The target is an ISLre2 family transposase from Paenibacillus, possibly just one domain of it.

Target sequence: MSHFTTIMPTMKELEQWIFRKMQEEFASAMKKVLEMLDQQILEQRDRERYRVKEEREASVNTVFGNIRFKRRLYHDRQSGKYVYLLDRMLQFEGRGKVSPYLEETAIVFASQGPSYRDSAKRLEQL

Starting nanobody, numbered sequentially along the chain: EVQLVESGGGVVQPGGSLRLSCVASRITSSLAAVAWYRQTPGNQRDWLATILFYDFIAYADSVKGRFTVSRDNAKNTVYLQMNSLRPEDTALYYCRDLLNDYWGQGTLVTVSS

The two are predicted to dock like this:
């Protein structure tokens, strides 16, 4: 494609730019909320049971886009296992890189294309 | 070991209401992040409602509009207000400290005519 496209965006390009900008702002806000929750966990947990081991970054795809945030790994002295208390509290432990809400949303929006199964159920949630 | 205590269960007619209470029985347990579950014999515990830090609240679809979770920090108590009760709501109800993964022993709710 040559460099002779117009300087002004098309309506489609403007919509995409605005949507991306809004996603960036909401993703930043969600990162802050997640890190605030992790700080509350650090302060209010059973300190005799859960010992902080390290901070680790998570990368999760959400309805706001990809979010990278740091939260703490704990050693659970009762089980002898390691646990991300934030992930457990949010029922996200072991779910991989896609949030439950994005998973539902992706099924709904994908159903507007060629091969989808449960879109009507999920549209009501958006 | 028992870390939380539920109360407020009982027998009620369909359409009735009950309010369950959850209190911490140990200093090591926390009501900052609490979820409610229910269980019938032979089945897994079903999640019903959660209240987290900053009063972030979520409900299972099966109870939205009928059940309300709340926290009273002055009384150090979490409540589950259950309205429009149905026979299928009959179960043993548990609260869970989501932060530390501690459970109560449960309180029985029976909805029958």
């Amino acid at each position: 494609m040559s460099h002779f496209t117009t300087i002004m965006p098309t309506m489609k390009e403007l919509e995409q730019w605005i949507f991306r900008k809004m996603q960036e702002e909401f993703a930043s806000a969600m990162k802050k909320v997640l890190e605030m929750l992790d700080q509350q966990i650090l302060e209010q947990r059973d300190r005799e049971r859960y010992r902080v081991k390290e901070e680790r970054e998570a990368s999760v795809n959400t309805v706001f886009g990809n979010i990278r945030f740091k939260r703490r790994l704990y050693h659970d002295r009762q089980s002898g296992k390691y646990v991300y208390l934030l992930d457990r509290m949010l029922q996200f432990e072991g779910r991989g890189k896609v949030s439950p809400y994005l998973e539902e949303t992706a099924i709904v929006f994908a159903s507007q294309g060629p091969s989808y199964r449960d879109s009507a159920k999920r549209l009501e949630q958006l | 070991e028992v870390q939380l205590v539920e109360s407020g269960g009982g027998v009620v007619q369909p359409g009735g209401s009950l309010r369950l209470s959850c209190v911490a029985s140990r200093i090591t347990s926390s009501l900052a992040a609490v979820a409610w579950y229910r269980q019938t014999p032979g089945n897994q515990r079903d999640w019903l409602a959660t209240i987290l830090f900053y009063d972030f609240i979520a409900y299972a679809d099966s109870v939205k509009g009928r059940f309300t979770v709340s926290r009273d920090n002055a009384k150090n108590t979490v409540y589950l207000q259950m309205n429009s009760l149905r026979p299928e709501d009959t179960a043993l109800y548990y609260c869970r400290d989501l932060l530390n993964d501690y459970w109560g022993q449960g309180t029985l709710v029976t909805v029958s005519s």

Nothing here has been measured: the structures and all effects on binding are model predictions.

The first variant swaps the binder's Y to L at position 54 and N to T at position 100, and ranks far lower than the start, which stays the reference. Y54 lies against target M36 and L37 and hydrogen-bonds to Q40, while N100 hydrogen-bonds to the backbone of target D46. The variant has no reliable binding pose, so its contacts cannot be read.

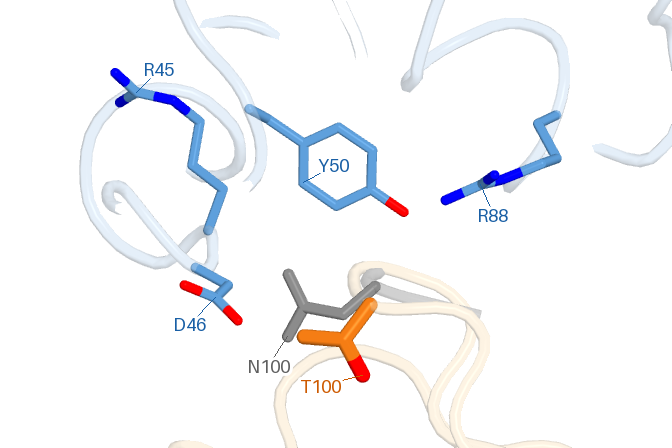
N to T at position 100, laid onto the reference pose near target D46 and Y50, with the old side chain gray, the new one orange and target residues blue. In every panel, a dashed line is a polar contact in that particular model; the text counts only contacts that most of the models share.

Pairing N to T at position 100 with D to G at position 101 is predicted to impair binding severely. Glycine cannot make D101's salt bridge to target R88, and the model again fails to place the binder convincingly. The shared swap makes position 100 a suspect.

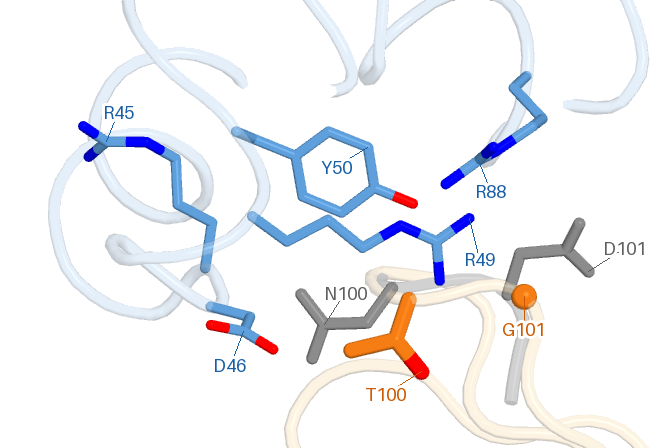
N to T at position 100 and D to G at 101, laid onto the reference pose by target D46, Y50 and R88.

With L to Y at position 52 and Y to F at position 54, the design ranks lower. Y52 adds a hydrogen bond to target M89's backbone, but F54 lacks the hydroxyl for bonding to Q40 and also loses M36. Those losses may outweigh the gain.

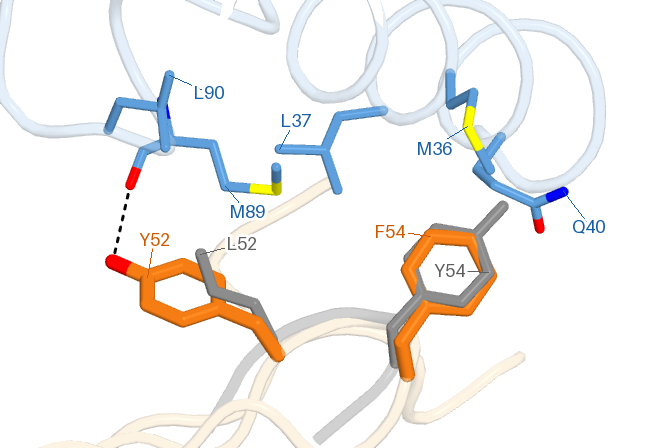
L to Y at position 52 and Y to F at 54, near target M36, Q40 and M89.

Swapping F to P at position 53 in CDR2 and L to M at position 98 in CDR3 is predicted to improve binding, and this becomes the reference. Proline keeps target L37 and Q40 but gives up I41, Q44 and M89. L98 only grazes the target, whereas the longer, flexible M98 settles against M89 and Q91. That reach could explain the gain, as could a stiffer CDR2.

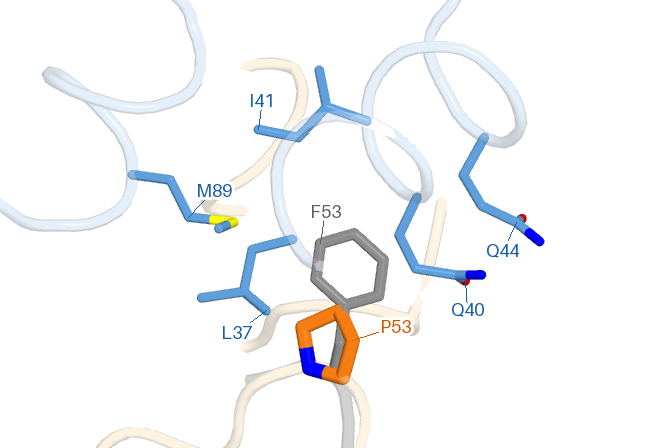
F to P at position 53, beside target L37, Q40 and I41.

Next come L to K at position 52 and F to Y at position 56, which rank lower. Lysine trades nonpolar contact with target M89 for a hydrogen bond to its backbone, and Y56 loses F56's hold on target V33. Both add polarity where the partners are hydrophobic, a plausible cost.

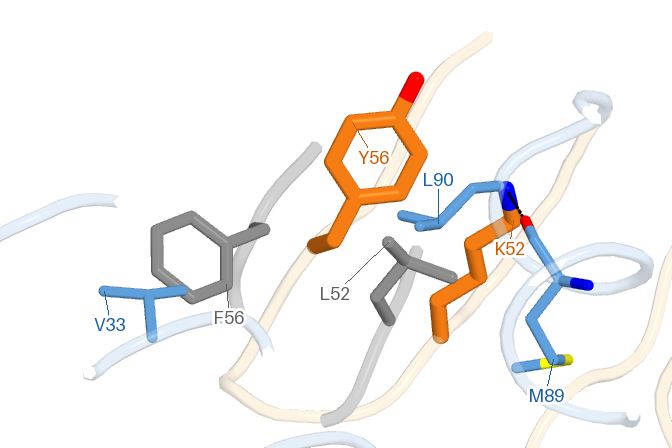
L to K at position 52 and F to Y at 56, near target V33 and M89.

A variant with T to S at position 50 and L to I at position 99 ranks higher and takes over as the reference. S50 just brushes target Q91. I99 retains contact with target I41 and R45 and the backbone hydrogen bond to R88. Elsewhere, binder S30 gains a hydrogen bond to target Q44, so the benefit may be indirect.

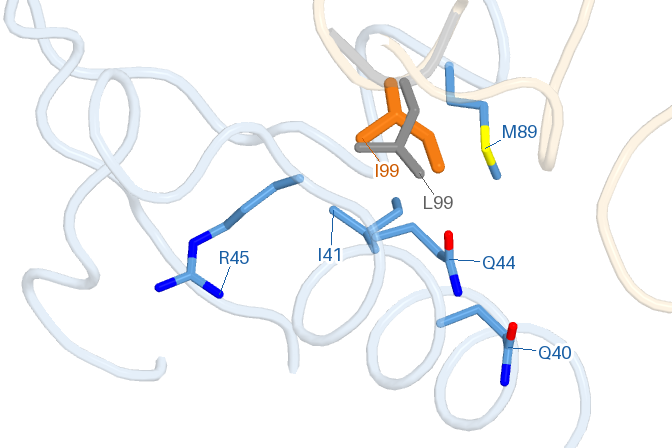
L to I at position 99, among target I41, Q44 and R45.

Changing I to V at position 99 and D to G at position 101 leaves the rank about level, and the reference stands. V99 still meets target I41 and R45, and the backbone bond to R88 passes to binder N100. The salt bridge to R88 disappears, so it seems dispensable here, which casts further suspicion on position 100 in the second variant.

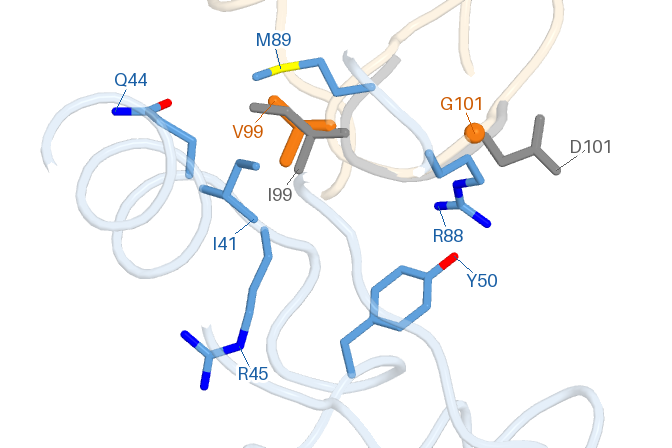
I to V at position 99 and D to G at 101, near target I41, R45 and R88.

L to V at position 52 plus N to L at position 100 ranks far lower. Valine offers less reach toward target M89, and leucine, though close to asparagine in size, has no amide to bond with target D46's backbone. No dependable pose emerges.

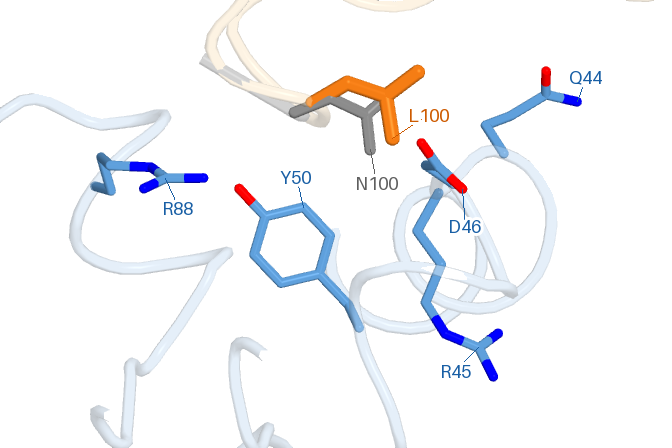
N to L at position 100, laid onto the reference pose near target R45, D46 and Y50.

S to I at position 30 with N to D at position 100 is predicted to impair binding sharply, leaving the pose uncertain. Isoleucine cannot make S30's hydrogen bond to target Q44. Aspartate keeps asparagine's shape but loses its hydrogen-bond donor and brings negative charge near target D46, probably a poor match.

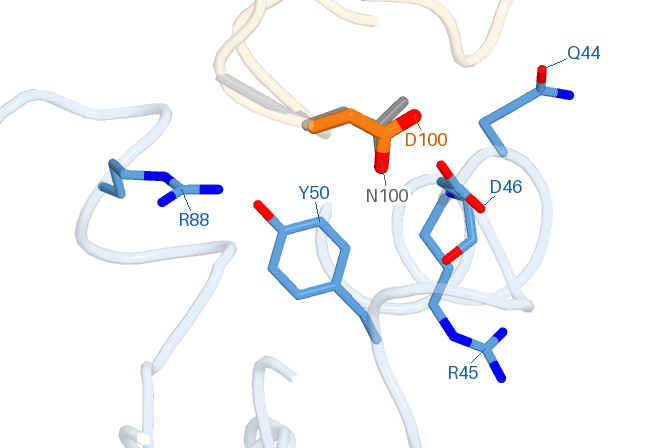
N to D at position 100, laid onto the reference pose beside target R45 and D46.

The variant carrying A to S at position 32 and N to Y at position 100 also ranks far lower. A32 rests against target Q44, and serine is a modest change there, whereas tyrosine puts a large ring where N100 fits against target R45, D46 and Y50. Crowding is possible, but there is no trustworthy pose to check.

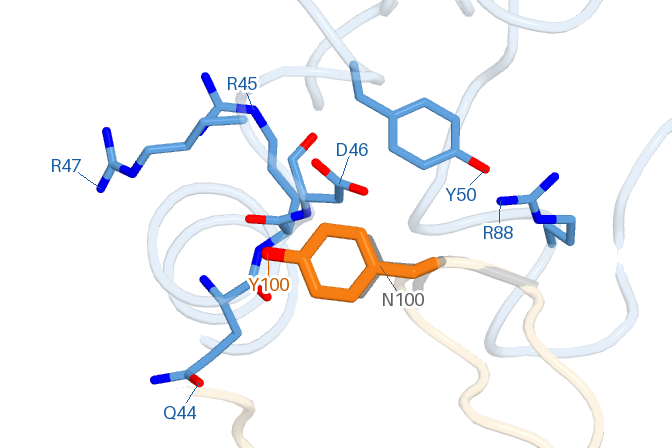
N to Y at position 100, laid onto the reference pose by target R45, D46 and Y50.

F to I at position 56 together with A to G at position 58 is predicted to improve binding, giving a new reference. Position 56 stays hydrophobic but shifts from target V33 to L37, where a branched side chain may fit well. Position 58 has no steady contact before or after, so any contribution from it is unexplained.

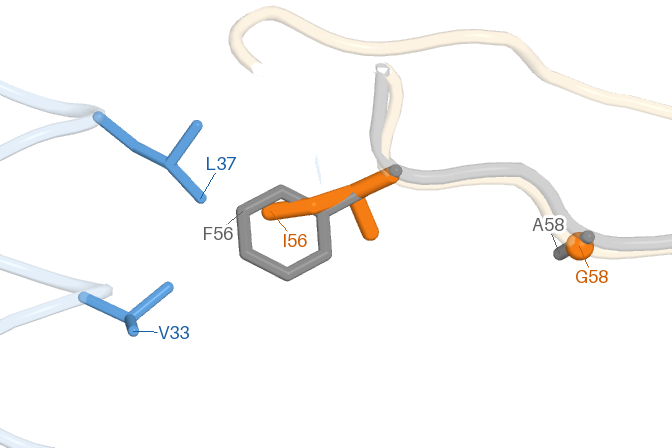
F to I at position 56, next to target V33 and L37.

In CDR1, T to R at position 28 and S to G at position 30 leave predicted binding essentially unchanged, and neither is kept. R28 forms salt bridges with target D46 and E48, while G30 loses the hydrogen bond to Q44. The effects may cancel, or both may be small.

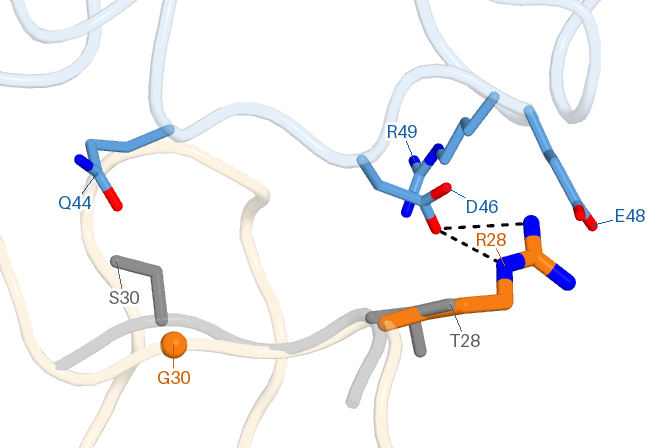
T to R at position 28 and S to G at 30, near target Q44, D46 and E48.

Swapping S to Y at position 30 and P to V at position 53 ranks lower. Y30 leans on target Q44 without serine's hydrogen bond, and binder T28 and I99 lose touch with target D46 and Q44, respectively. V53 meets the same target residues as proline, L37 and Q40, so any cost there might come from a looser loop.

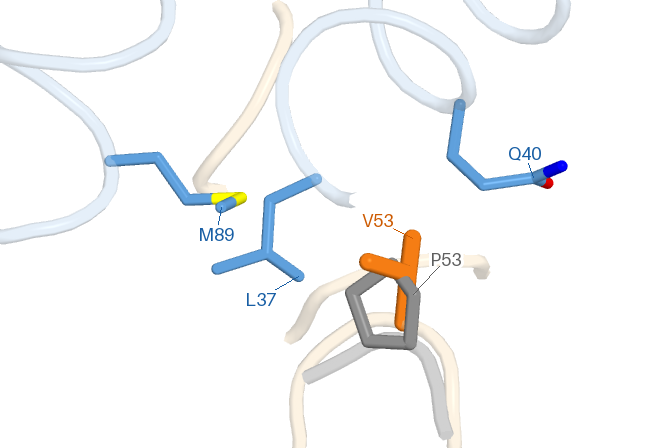
P to V at position 53, against target L37 and Q40.

S to A at position 30 combined with N to L at position 100 is predicted to impair binding greatly, and the binder cannot be placed with confidence. Both swaps remove hydrogen-bonding groups. Since an earlier variant gives up S30's bond to target Q44 and holds its rank, losing N100 is the likelier cause.

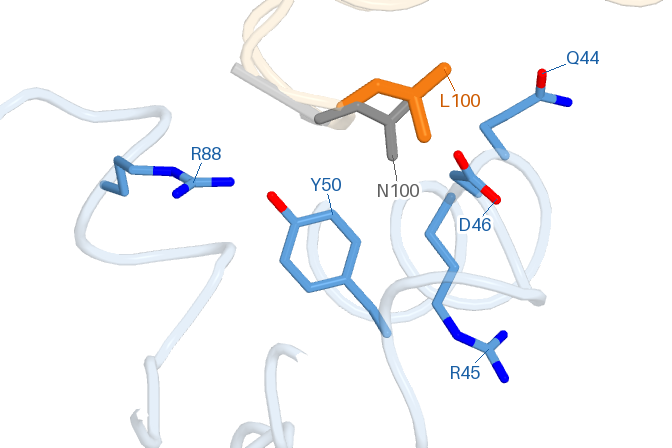
N to L at position 100, laid onto the reference pose by target Q44, D46 and Y50.

With Y to L at position 54 and I to L at position 99, the design ranks lower. L54 keeps target M36 and L37 but no longer reaches Q40, and binder S30 loses its bond to target Q44. L99 makes the same contacts as isoleucine, so its part is unclear.

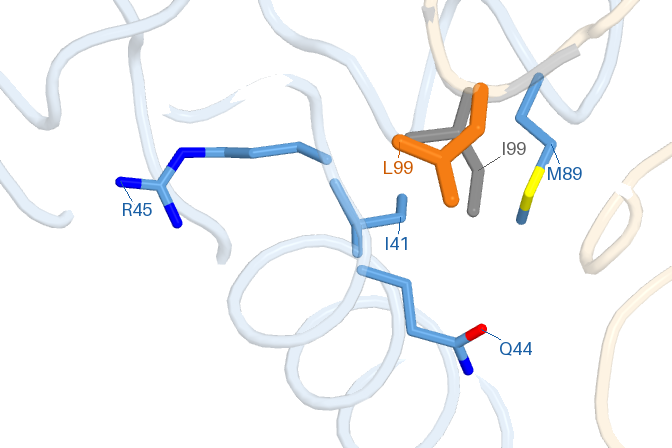
I to L at position 99, alongside target I41, Q44 and R45.

P to V at position 53 and N to V at position 100 rank far lower. The binder shifts: V100 touches only target Q44, without N100's bonds to D46, R49 and Y50, and V53 slides toward target V33 and M36. This suggests that N100 holds the pose in register.

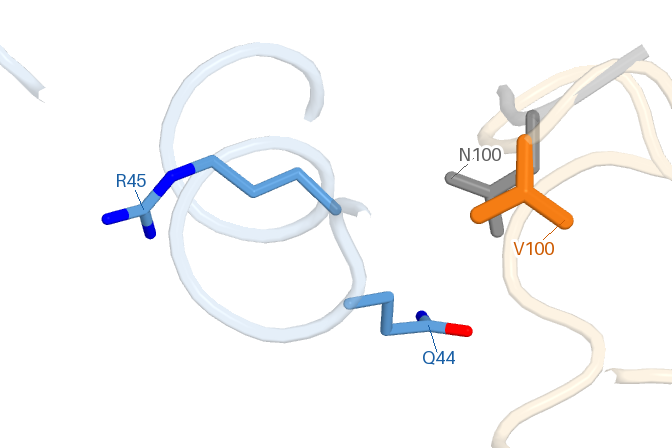
N to V at position 100, with the old binder laid onto the new pose near target Q44 and R45.

The best design is the last reference, which ranks far higher than the start and has a confidently predicted interface. It carries S50, P53, I56, G58, M98 and I99.

Final sequence: EVQLVESGGGVVQPGGSLRLSCVASRITSSLAAVAWYRQTPGNQRDWLASILPYDIIGYADSVKGRFTVSRDNAKNTVYLQMNSLRPEDTALYYCRDMINDYWGQGTLVTVSS

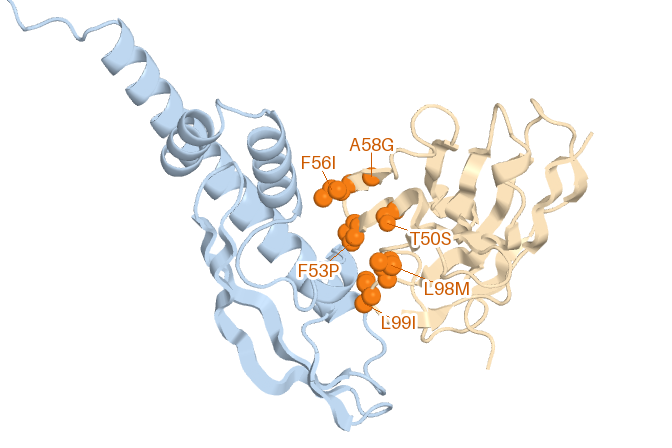
The final complex, with the target pale blue, the binder pale orange and the side chains changed from the start as orange spheres.

Above all, the predictions favor asparagine at binder position 100, a small neutral amide that bonds to target D46's backbone while its own backbone bonds to R49 and Y50. Every variant replacing it ranks far lower, although each also carries a second swap.

For the target's helical face, they favor mostly nonpolar side chains, introduced or tested only in pairs: L52 and M98 against target M89, P53 and I56 against L37, and I99 against I41 and R45. Y54 is worth keeping for its reach across target M36, L37 and Q40, as is a small S30 beside Q44. Avoid lysine or tyrosine at position 52, where a new backbone hydrogen bond comes with a lower rank both times, and don't rely on salt bridges: variants adding them at position 28 or removing one at 101 rank about the same.